Interviewer: Which surface does this antibody Fv cover on its target, a Cyclobacteriaceae antitoxin Xre/MbcA/ParS-like toxin-binding domain-containing protein?
The target is: MKNYSEKFETLTKDKFQNIMEEPMDIYLVANQGLAASFLSKFKEAFSLGLSQIAAILSSSEPTLYRRIKENKSLPKQEAIKLLEATDMFFHGEEVIGSKENFFKWMELPNTALGGLTPMEVISYPEGISKVRDLLHRIEYGVYS
The starting binder is: VH: DVQLQESGPSLVKPSQTLSLTCSVTGDSITSKYWSWIRKFPGNRLEYMGYVANDGGTGYNPSLKSRISITRDTSKNQYYLDLNSVTTEDTATYYCANQPFDYWGQGTLVTVSA VL: DIVLTQSPATLSVTPGNSVSLSCRASQSVYQLLHWYQQKSHESPRLLIKAVFILQSGIPSRFSGSGSGTDFTLSINSVETEDFGMYFCQQVNSQPLTFGGGTKLEIK

Designer: It covers helices and loops around the target's Glu94 to Ala112, and the tail from Arg137 onward. Numbering runs sequentially along each chain. Every structure and binding outcome here is computed, not measured. Each design is compared with its parent, the best so far.

Interviewer: Would heavy-chain Tyr33→Arg/light-chain Tyr30→Leu change binding?

Designer: Essentially no, by prediction, so the parent stays. Arg33 rests against target Tyr140 as the tyrosine does. Leu30 only grazes target Thr111 and Ala112, where Tyr30 packs, but a backbone hydrogen bond appears between light-chain Asn92 and target Val142.

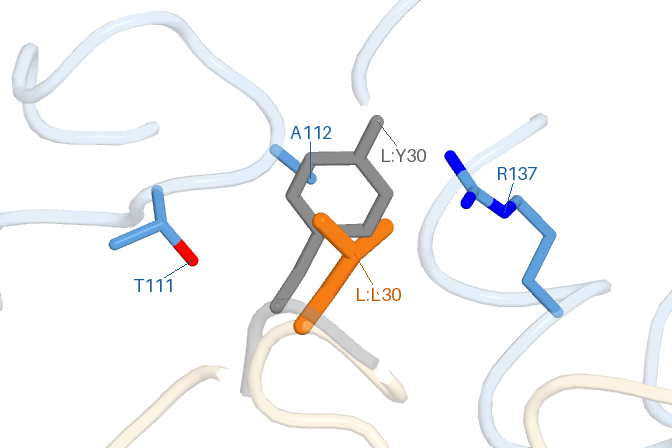
Light-chain Tyr30→Leu near target Thr111, Ala112 and Arg137, with the old side chain gray, the new orange and target residues blue. In every panel, a dashed line is a polar contact in that particular model; the text follows the consensus of the predictions, so the two can differ.

Interviewer: What happens with heavy-chain Tyr33→Ile/light-chain Phe52→Met/light-chain Asn92→Leu?

Designer: Predicted binding deteriorates sharply. In the parent, these positions meet target Tyr140, Leu108 and Arg137 respectively. Leucine cannot make Asn92's side-chain hydrogen bond, but no reliable complex emerges, so the cause is uncertain.

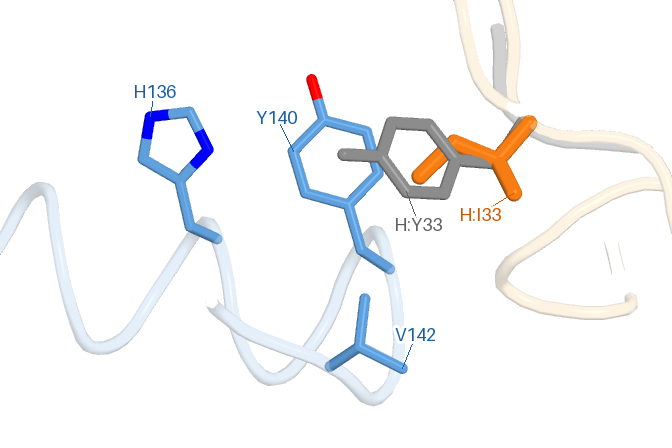
Heavy-chain Tyr33→Ile with target His136, Tyr140 and Val142.

Interviewer: How does light-chain Gln31→Glu alter recognition?

Designer: Predicted recognition improves, and this becomes the parent. Gln31 hydrogen-bonds to target Asn110 and the Pro109 backbone. Glu31 instead bonds to the side chain and backbone of target Thr111, packing against it and Asn110. A carboxylate accepts hydrogen bonds well, which probably suits this loop's donors.

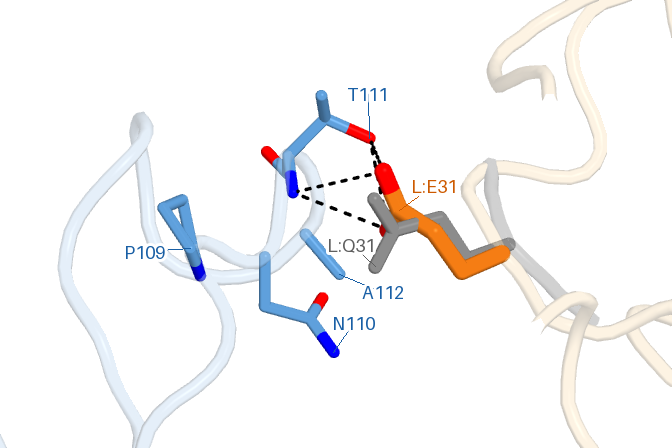
Light-chain Gln31→Glu beside target Pro109 to Ala112.

Interviewer: True or false: heavy-chain Pro99→Ile/light-chain Glu31→His costs binding.

Designer: True, a large loss is predicted, with no dependable docking. Pro99 sits against target Val95 and Glu139. Isoleucine may loosen its loop, and histidine may not reproduce Glu31's bonds to target Thr111.

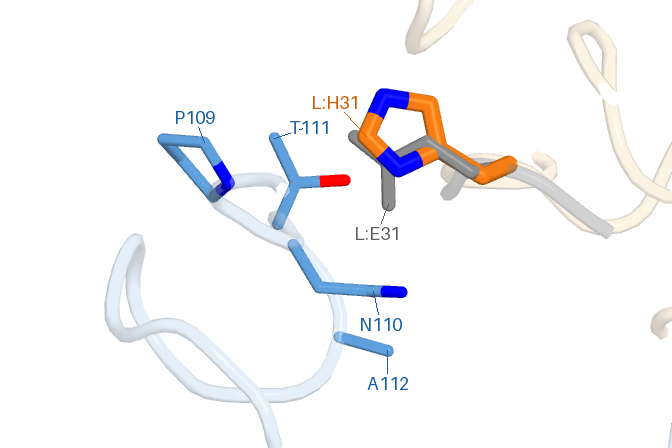
Light-chain Glu31→His beside target Pro109 to Ala112.

Interviewer: Is binding better or worse with heavy-chain Lys32→Arg?

Designer: Neither, the model suggests, so the parent stands. Lysine's salt bridge with target Glu94 fades to a glancing contact, suggesting it is dispensable. Heavy-chain Gln98 loses its bond to the target's Tyr140 backbone, while light-chain Asn92 gains one to target Val142.

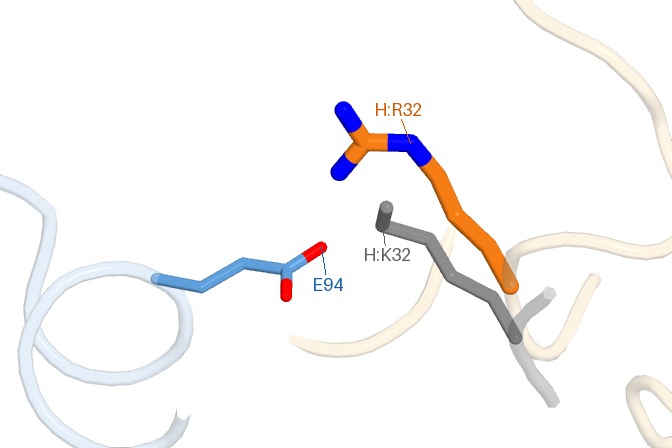
Heavy-chain Lys32→Arg near target Glu94.

Interviewer: Would light-chain Glu31→Arg/Leu32→Pro/Ile53→Leu make a difference?

Designer: Yes, predicted binding is far weaker, and the binder's placement is unresolved. Arginine reverses the charge facing target Thr111. Proline could distort the loop where Leu32 meets target Leu134, Arg137 and Ile138, and leucine reshapes the contact with target Asn101 and Trp105. Any could contribute.

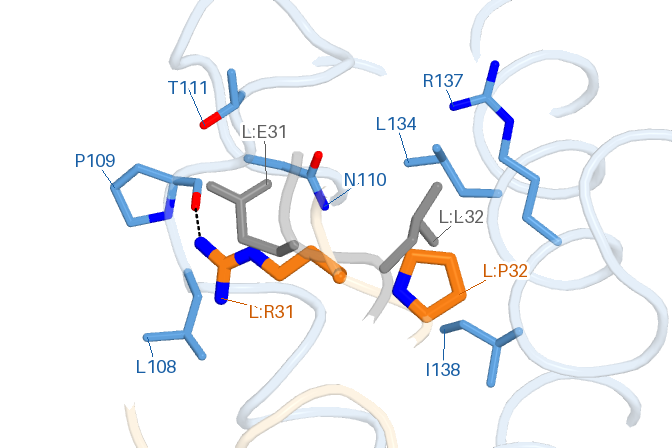
Light-chain Glu31→Arg/Leu32→Pro with target Leu108 to Thr111, Leu134, Arg137 and Ile138.

Interviewer: What follows from heavy-chain Tyr33→Phe/light-chain Leu32→Lys/light-chain Val91→Asp?

Designer: Computed binding falls steeply, without a trustworthy complex. Phenylalanine keeps the ring that meets target Tyr140. The other substitutions put charges beside target Ile138, where burying them could be costly.

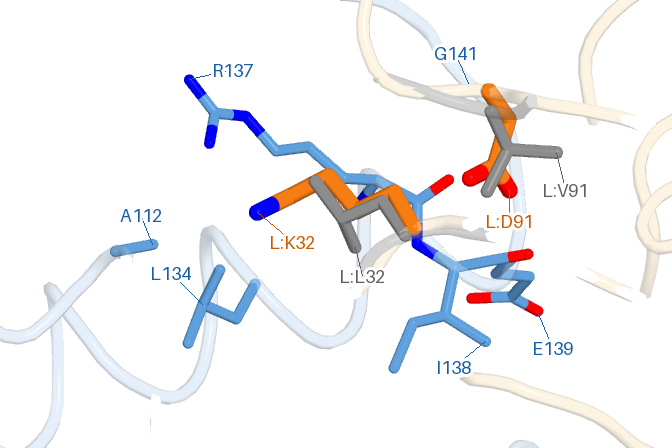
Light-chain Leu32→Lys/Val91→Asp, laid onto the parent's pose, near target Leu134, Arg137 and Ile138.

Interviewer: How does heavy-chain Tyr33→Leu/light-chain Ile53→Met/light-chain Ser93→Lys affect recognition?

Designer: Predicted recognition is about unchanged, and the parent remains. Leu33 still meets target Tyr140, so a ring seems unnecessary there. Met53 keeps target Asn101 and Trp105 and reaches Ile96 and Lys104, while Lys93 merely brushes the tail. Light-chain Asn92 gains a backbone bond as heavy-chain Gln98 loses its bond to the target.

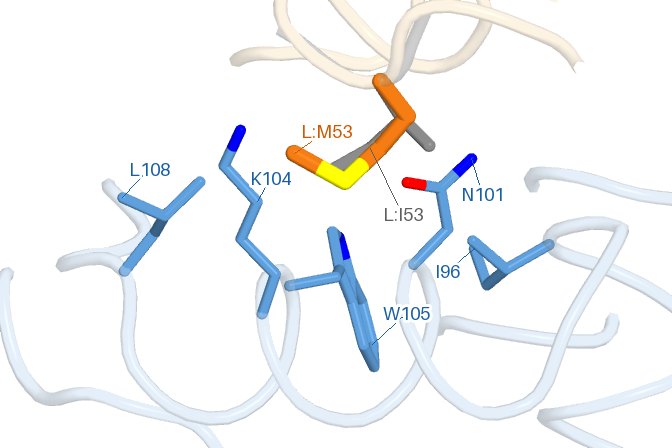
Light-chain Ile53→Met among target Ile96, Asn101, Lys104, Trp105 and Leu108.

Interviewer: True or false: light-chain Phe52→Trp/Ile53→Thr gives up binding.

Designer: True, predicted binding drops. Trp52 still lies against target Leu108, but Thr53 touches target Ile96 and Asn101 without reaching Trp105. Light-chain Leu32 also leaves target Leu134. Position 53 may need a larger nonpolar side chain, though tryptophan could share the blame.

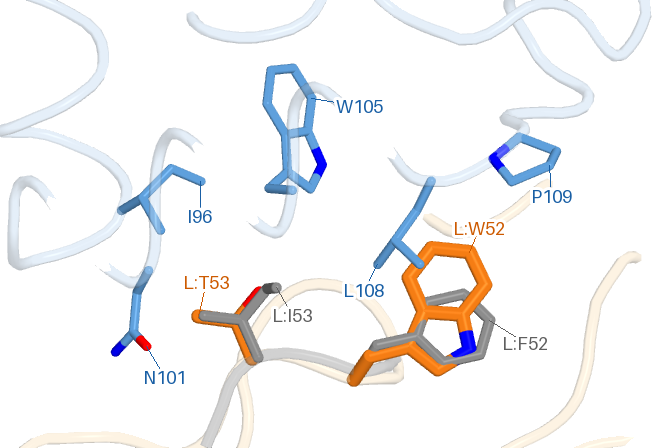
Light-chain Phe52→Trp/Ile53→Thr near target Ile96, Asn101, Trp105 and Leu108.

Interviewer: Can you tell me whether the light-chain Asn92→Ser/Leu96→Pro design holds the target more tightly or more loosely?

Designer: More loosely, by prediction. Ser92 hydrogen-bonds to target Arg137, which this parent's asparagine only skims. However, Pro96 loses leucine's faint contact with target Tyr140, and light-chain Leu32 leaves target Leu134. These small shifts don't clearly explain the decline.

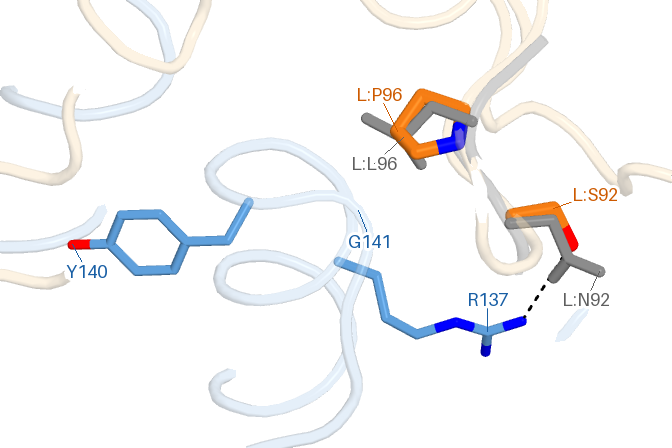
Light-chain Asn92→Ser/Leu96→Pro with target Arg137, Tyr140 and Gly141.

Interviewer: Would heavy-chain Lys32→Arg/light-chain Phe52→Arg/light-chain Val91→Thr bind any differently?

Designer: Yes, more strongly in the model, making it the parent. Val91 hardly reaches the target, whereas the similarly shaped Thr91 adds a hydroxyl, bonds to the target's Arg137 backbone and packs against Ile138, which light-chain His34 now also meets. Arg52 keeps the contact with target Leu108, while heavy-chain Arg32 has no stable partner. The heavy-chain Gln98 bond and the contact with target Leu134 disappear. Threonine is a plausible contributor, but is not isolated.

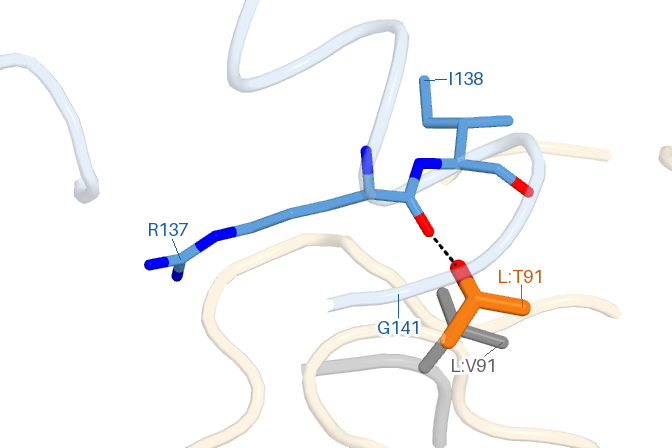
Light-chain Val91→Thr with target Arg137, Ile138 and Gly141.

Interviewer: What happens with heavy-chain Arg32→Trp/light-chain Gln94→Leu?

Designer: Predicted binding deteriorates greatly, and no convincing arrangement is found. Gln94 bonds to the target's Tyr140 and Val142 backbone and lies against Val142 and Tyr143. Losing its amide may undo that hold, although a bulky tryptophan replacing the unengaged Arg32 could also interfere.

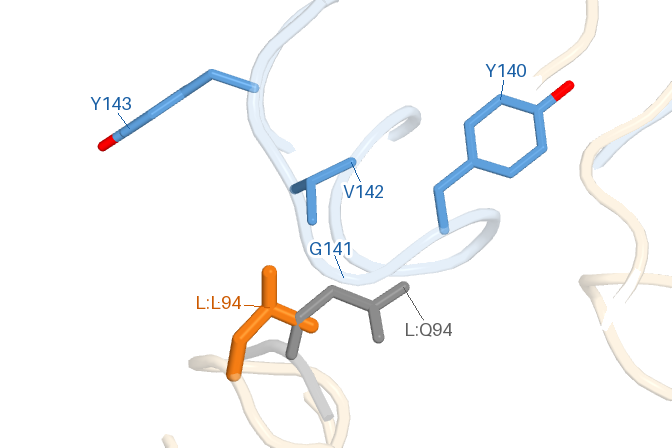
Light-chain Gln94→Leu beside target Tyr140 to Tyr143.

Interviewer: How does heavy-chain Tyr59→His/Pro99→Val change recognition?

Designer: It worsens greatly in the prediction. Position 59 grazes target Tyr143 either way. Val99 gains a backbone bond to target Glu139 but loses Val95, while light-chain Tyr30 and His34 lose packing on target Thr111 and Ile138. Proline's rigidity may help seat both chains.

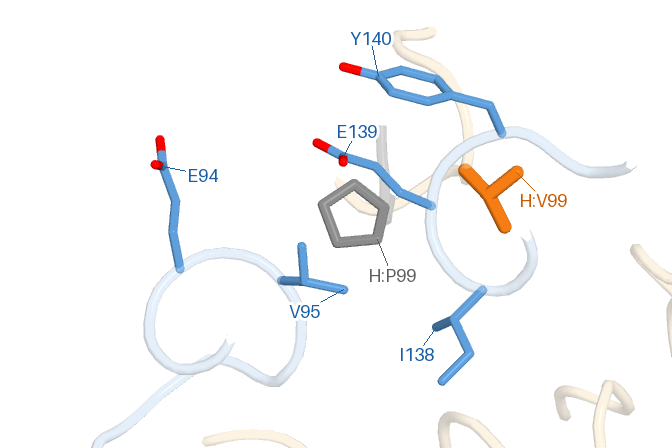
Heavy-chain Pro99→Val near target Val95, Glu139 and Tyr140.

Interviewer: True or false: light-chain Leu32→Ala/Thr91→Val sacrifices binding.

Designer: True, the computed loss is large. Ala32 appears too short to reach target Arg137 and Ile138, and Val91 keeps Ile138 but loses the hydrogen bond. Light-chain Tyr30, His34 and Gln94 also lose packing. A salt bridge from heavy-chain Arg32 to target Glu94 does not compensate.

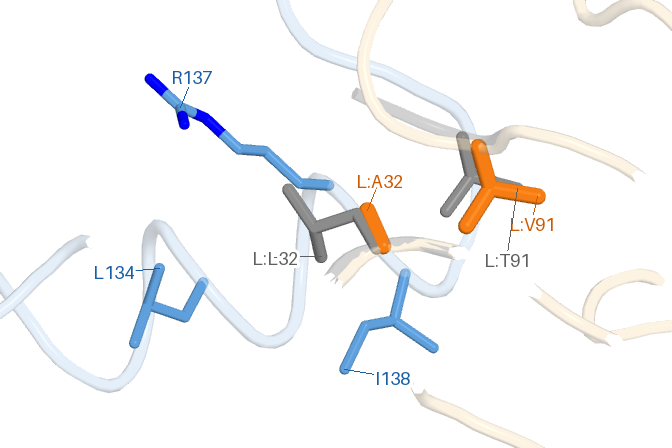
Light-chain Leu32→Ala/Thr91→Val with target Leu134, Arg137 and Ile138.

Interviewer: Is light-chain His34→Asn/Ile53→Gly/Ser93→Gln better or worse?

Designer: Much worse by prediction, with the docking uncertain. Glycine removes the side chain covering target Asn101, Lys104 and Trp105, and asparagine removes the ring against target Ile138. Both seem likelier causes than replacing Ser93, which only brushes target Val142.

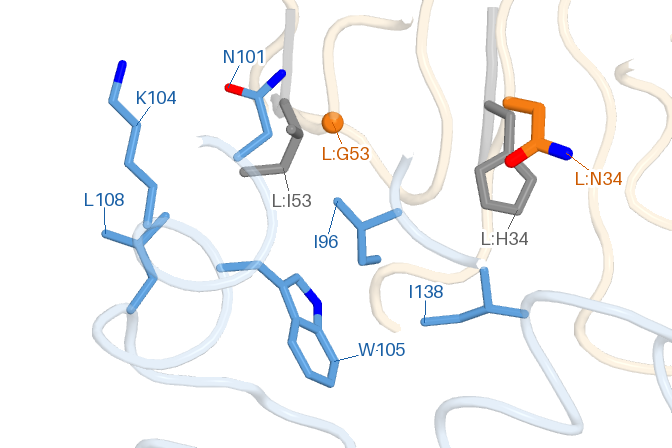
Light-chain His34→Asn/Ile53→Gly near target Asn101, Lys104, Trp105 and Ile138.

Interviewer: Would heavy-chain Arg32→Lys/light-chain Tyr30→Asp shift binding?

Designer: Yes, it is predicted to be far weaker, with no settled complex. Lysine serves in earlier parents, so suspicion falls on Asp30. It replaces the ring against target Thr111 and Ala112 with a short, charged group next to light-chain Glu31.

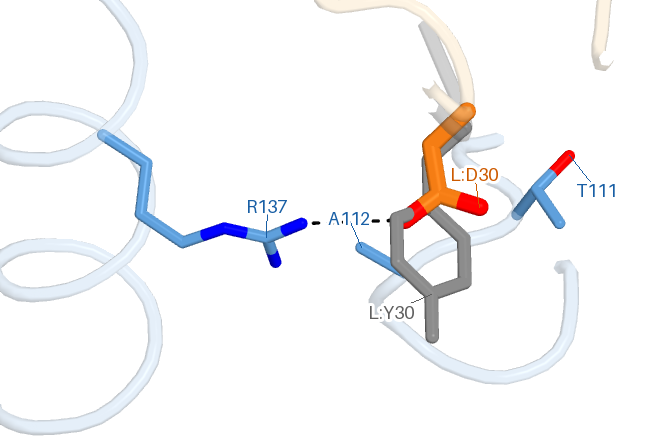
Light-chain Tyr30→Asp near target Thr111, Ala112 and Arg137.

Interviewer: What happens with light-chain Leu32→Val/Ser93→Lys?

Designer: Predicted binding improves, and both are kept. Val32 still packs against target Arg137 and Ile138, and Lys93, like serine, only skims the tail. Light-chain Thr91 gains a backbone bond to target Gly141, and light-chain Asn92 gains packing and a bond with target Arg137. The smaller valine may let that neighbouring loop settle closer, though the substitutions are not separated.

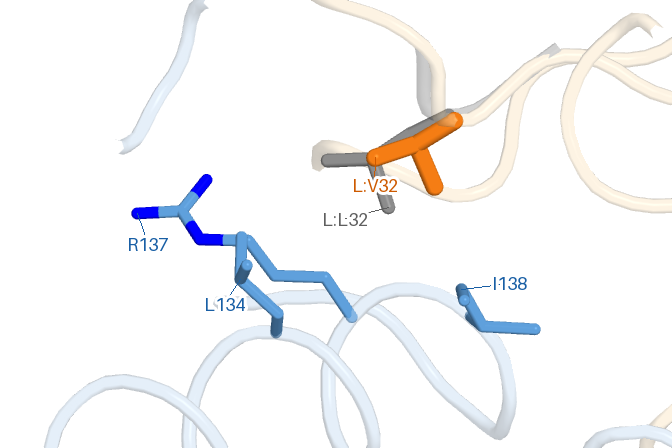
Light-chain Leu32→Val with target Leu134, Arg137 and Ile138.

Interviewer: Which design is best overall?

Designer: That last one, with a confidently modelled interface and far better predicted binding than the start. It carries heavy-chain Lys32→Arg and light-chain Gln31→Glu/Leu32→Val/Phe52→Arg/Val91→Thr/Ser93→Lys.
Its sequence is: VH: DVQLQESGPSLVKPSQTLSLTCSVTGDSITSRYWSWIRKFPGNRLEYMGYVANDGGTGYNPSLKSRISITRDTSKNQYYLDLNSVTTEDTATYYCANQPFDYWGQGTLVTVSA VL: DIVLTQSPATLSVTPGNSVSLSCRASQSVYEVLHWYQQKSHESPRLLIKAVRILQSGIPSRFSGSGSGTDFTLSINSVETEDFGMYFCQQTNKQPLTFGGGTKLEIK

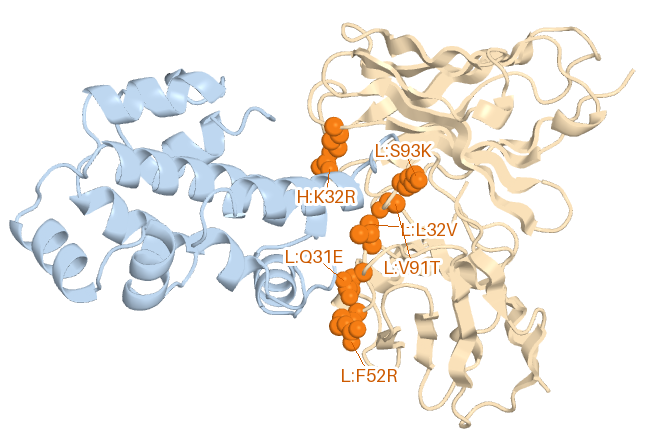
The final complex, with the target pale blue, the binder pale orange and side chains differing from the start as orange spheres.

Interviewer: What does this target want from a binder?

Designer: The predictions favor light-chain hydrogen bonding: Glu31 to target Thr111, and Thr91, Asn92 and Gln94 along target Arg137 to Val142. Around that, they favor light-chain Tyr30 against target Thr111 and Ala112, a medium nonpolar residue at light-chain 32 against target Ile138, and isoleucine or methionine at light-chain 53 against target Trp105. Heavy-chain Pro99 seems worth keeping against target Val95 and Glu139. Heavy-chain 33 and light-chain 52 and 93 allow some variety, and the salt bridge to target Glu94 looks optional.

They disfavor charges at light-chain 32 and 91, aspartate at light-chain 30, new prolines in the contact loops, and very small residues at light-chain 32 or 53. Those warnings come from combined substitutions, so each remains an inference.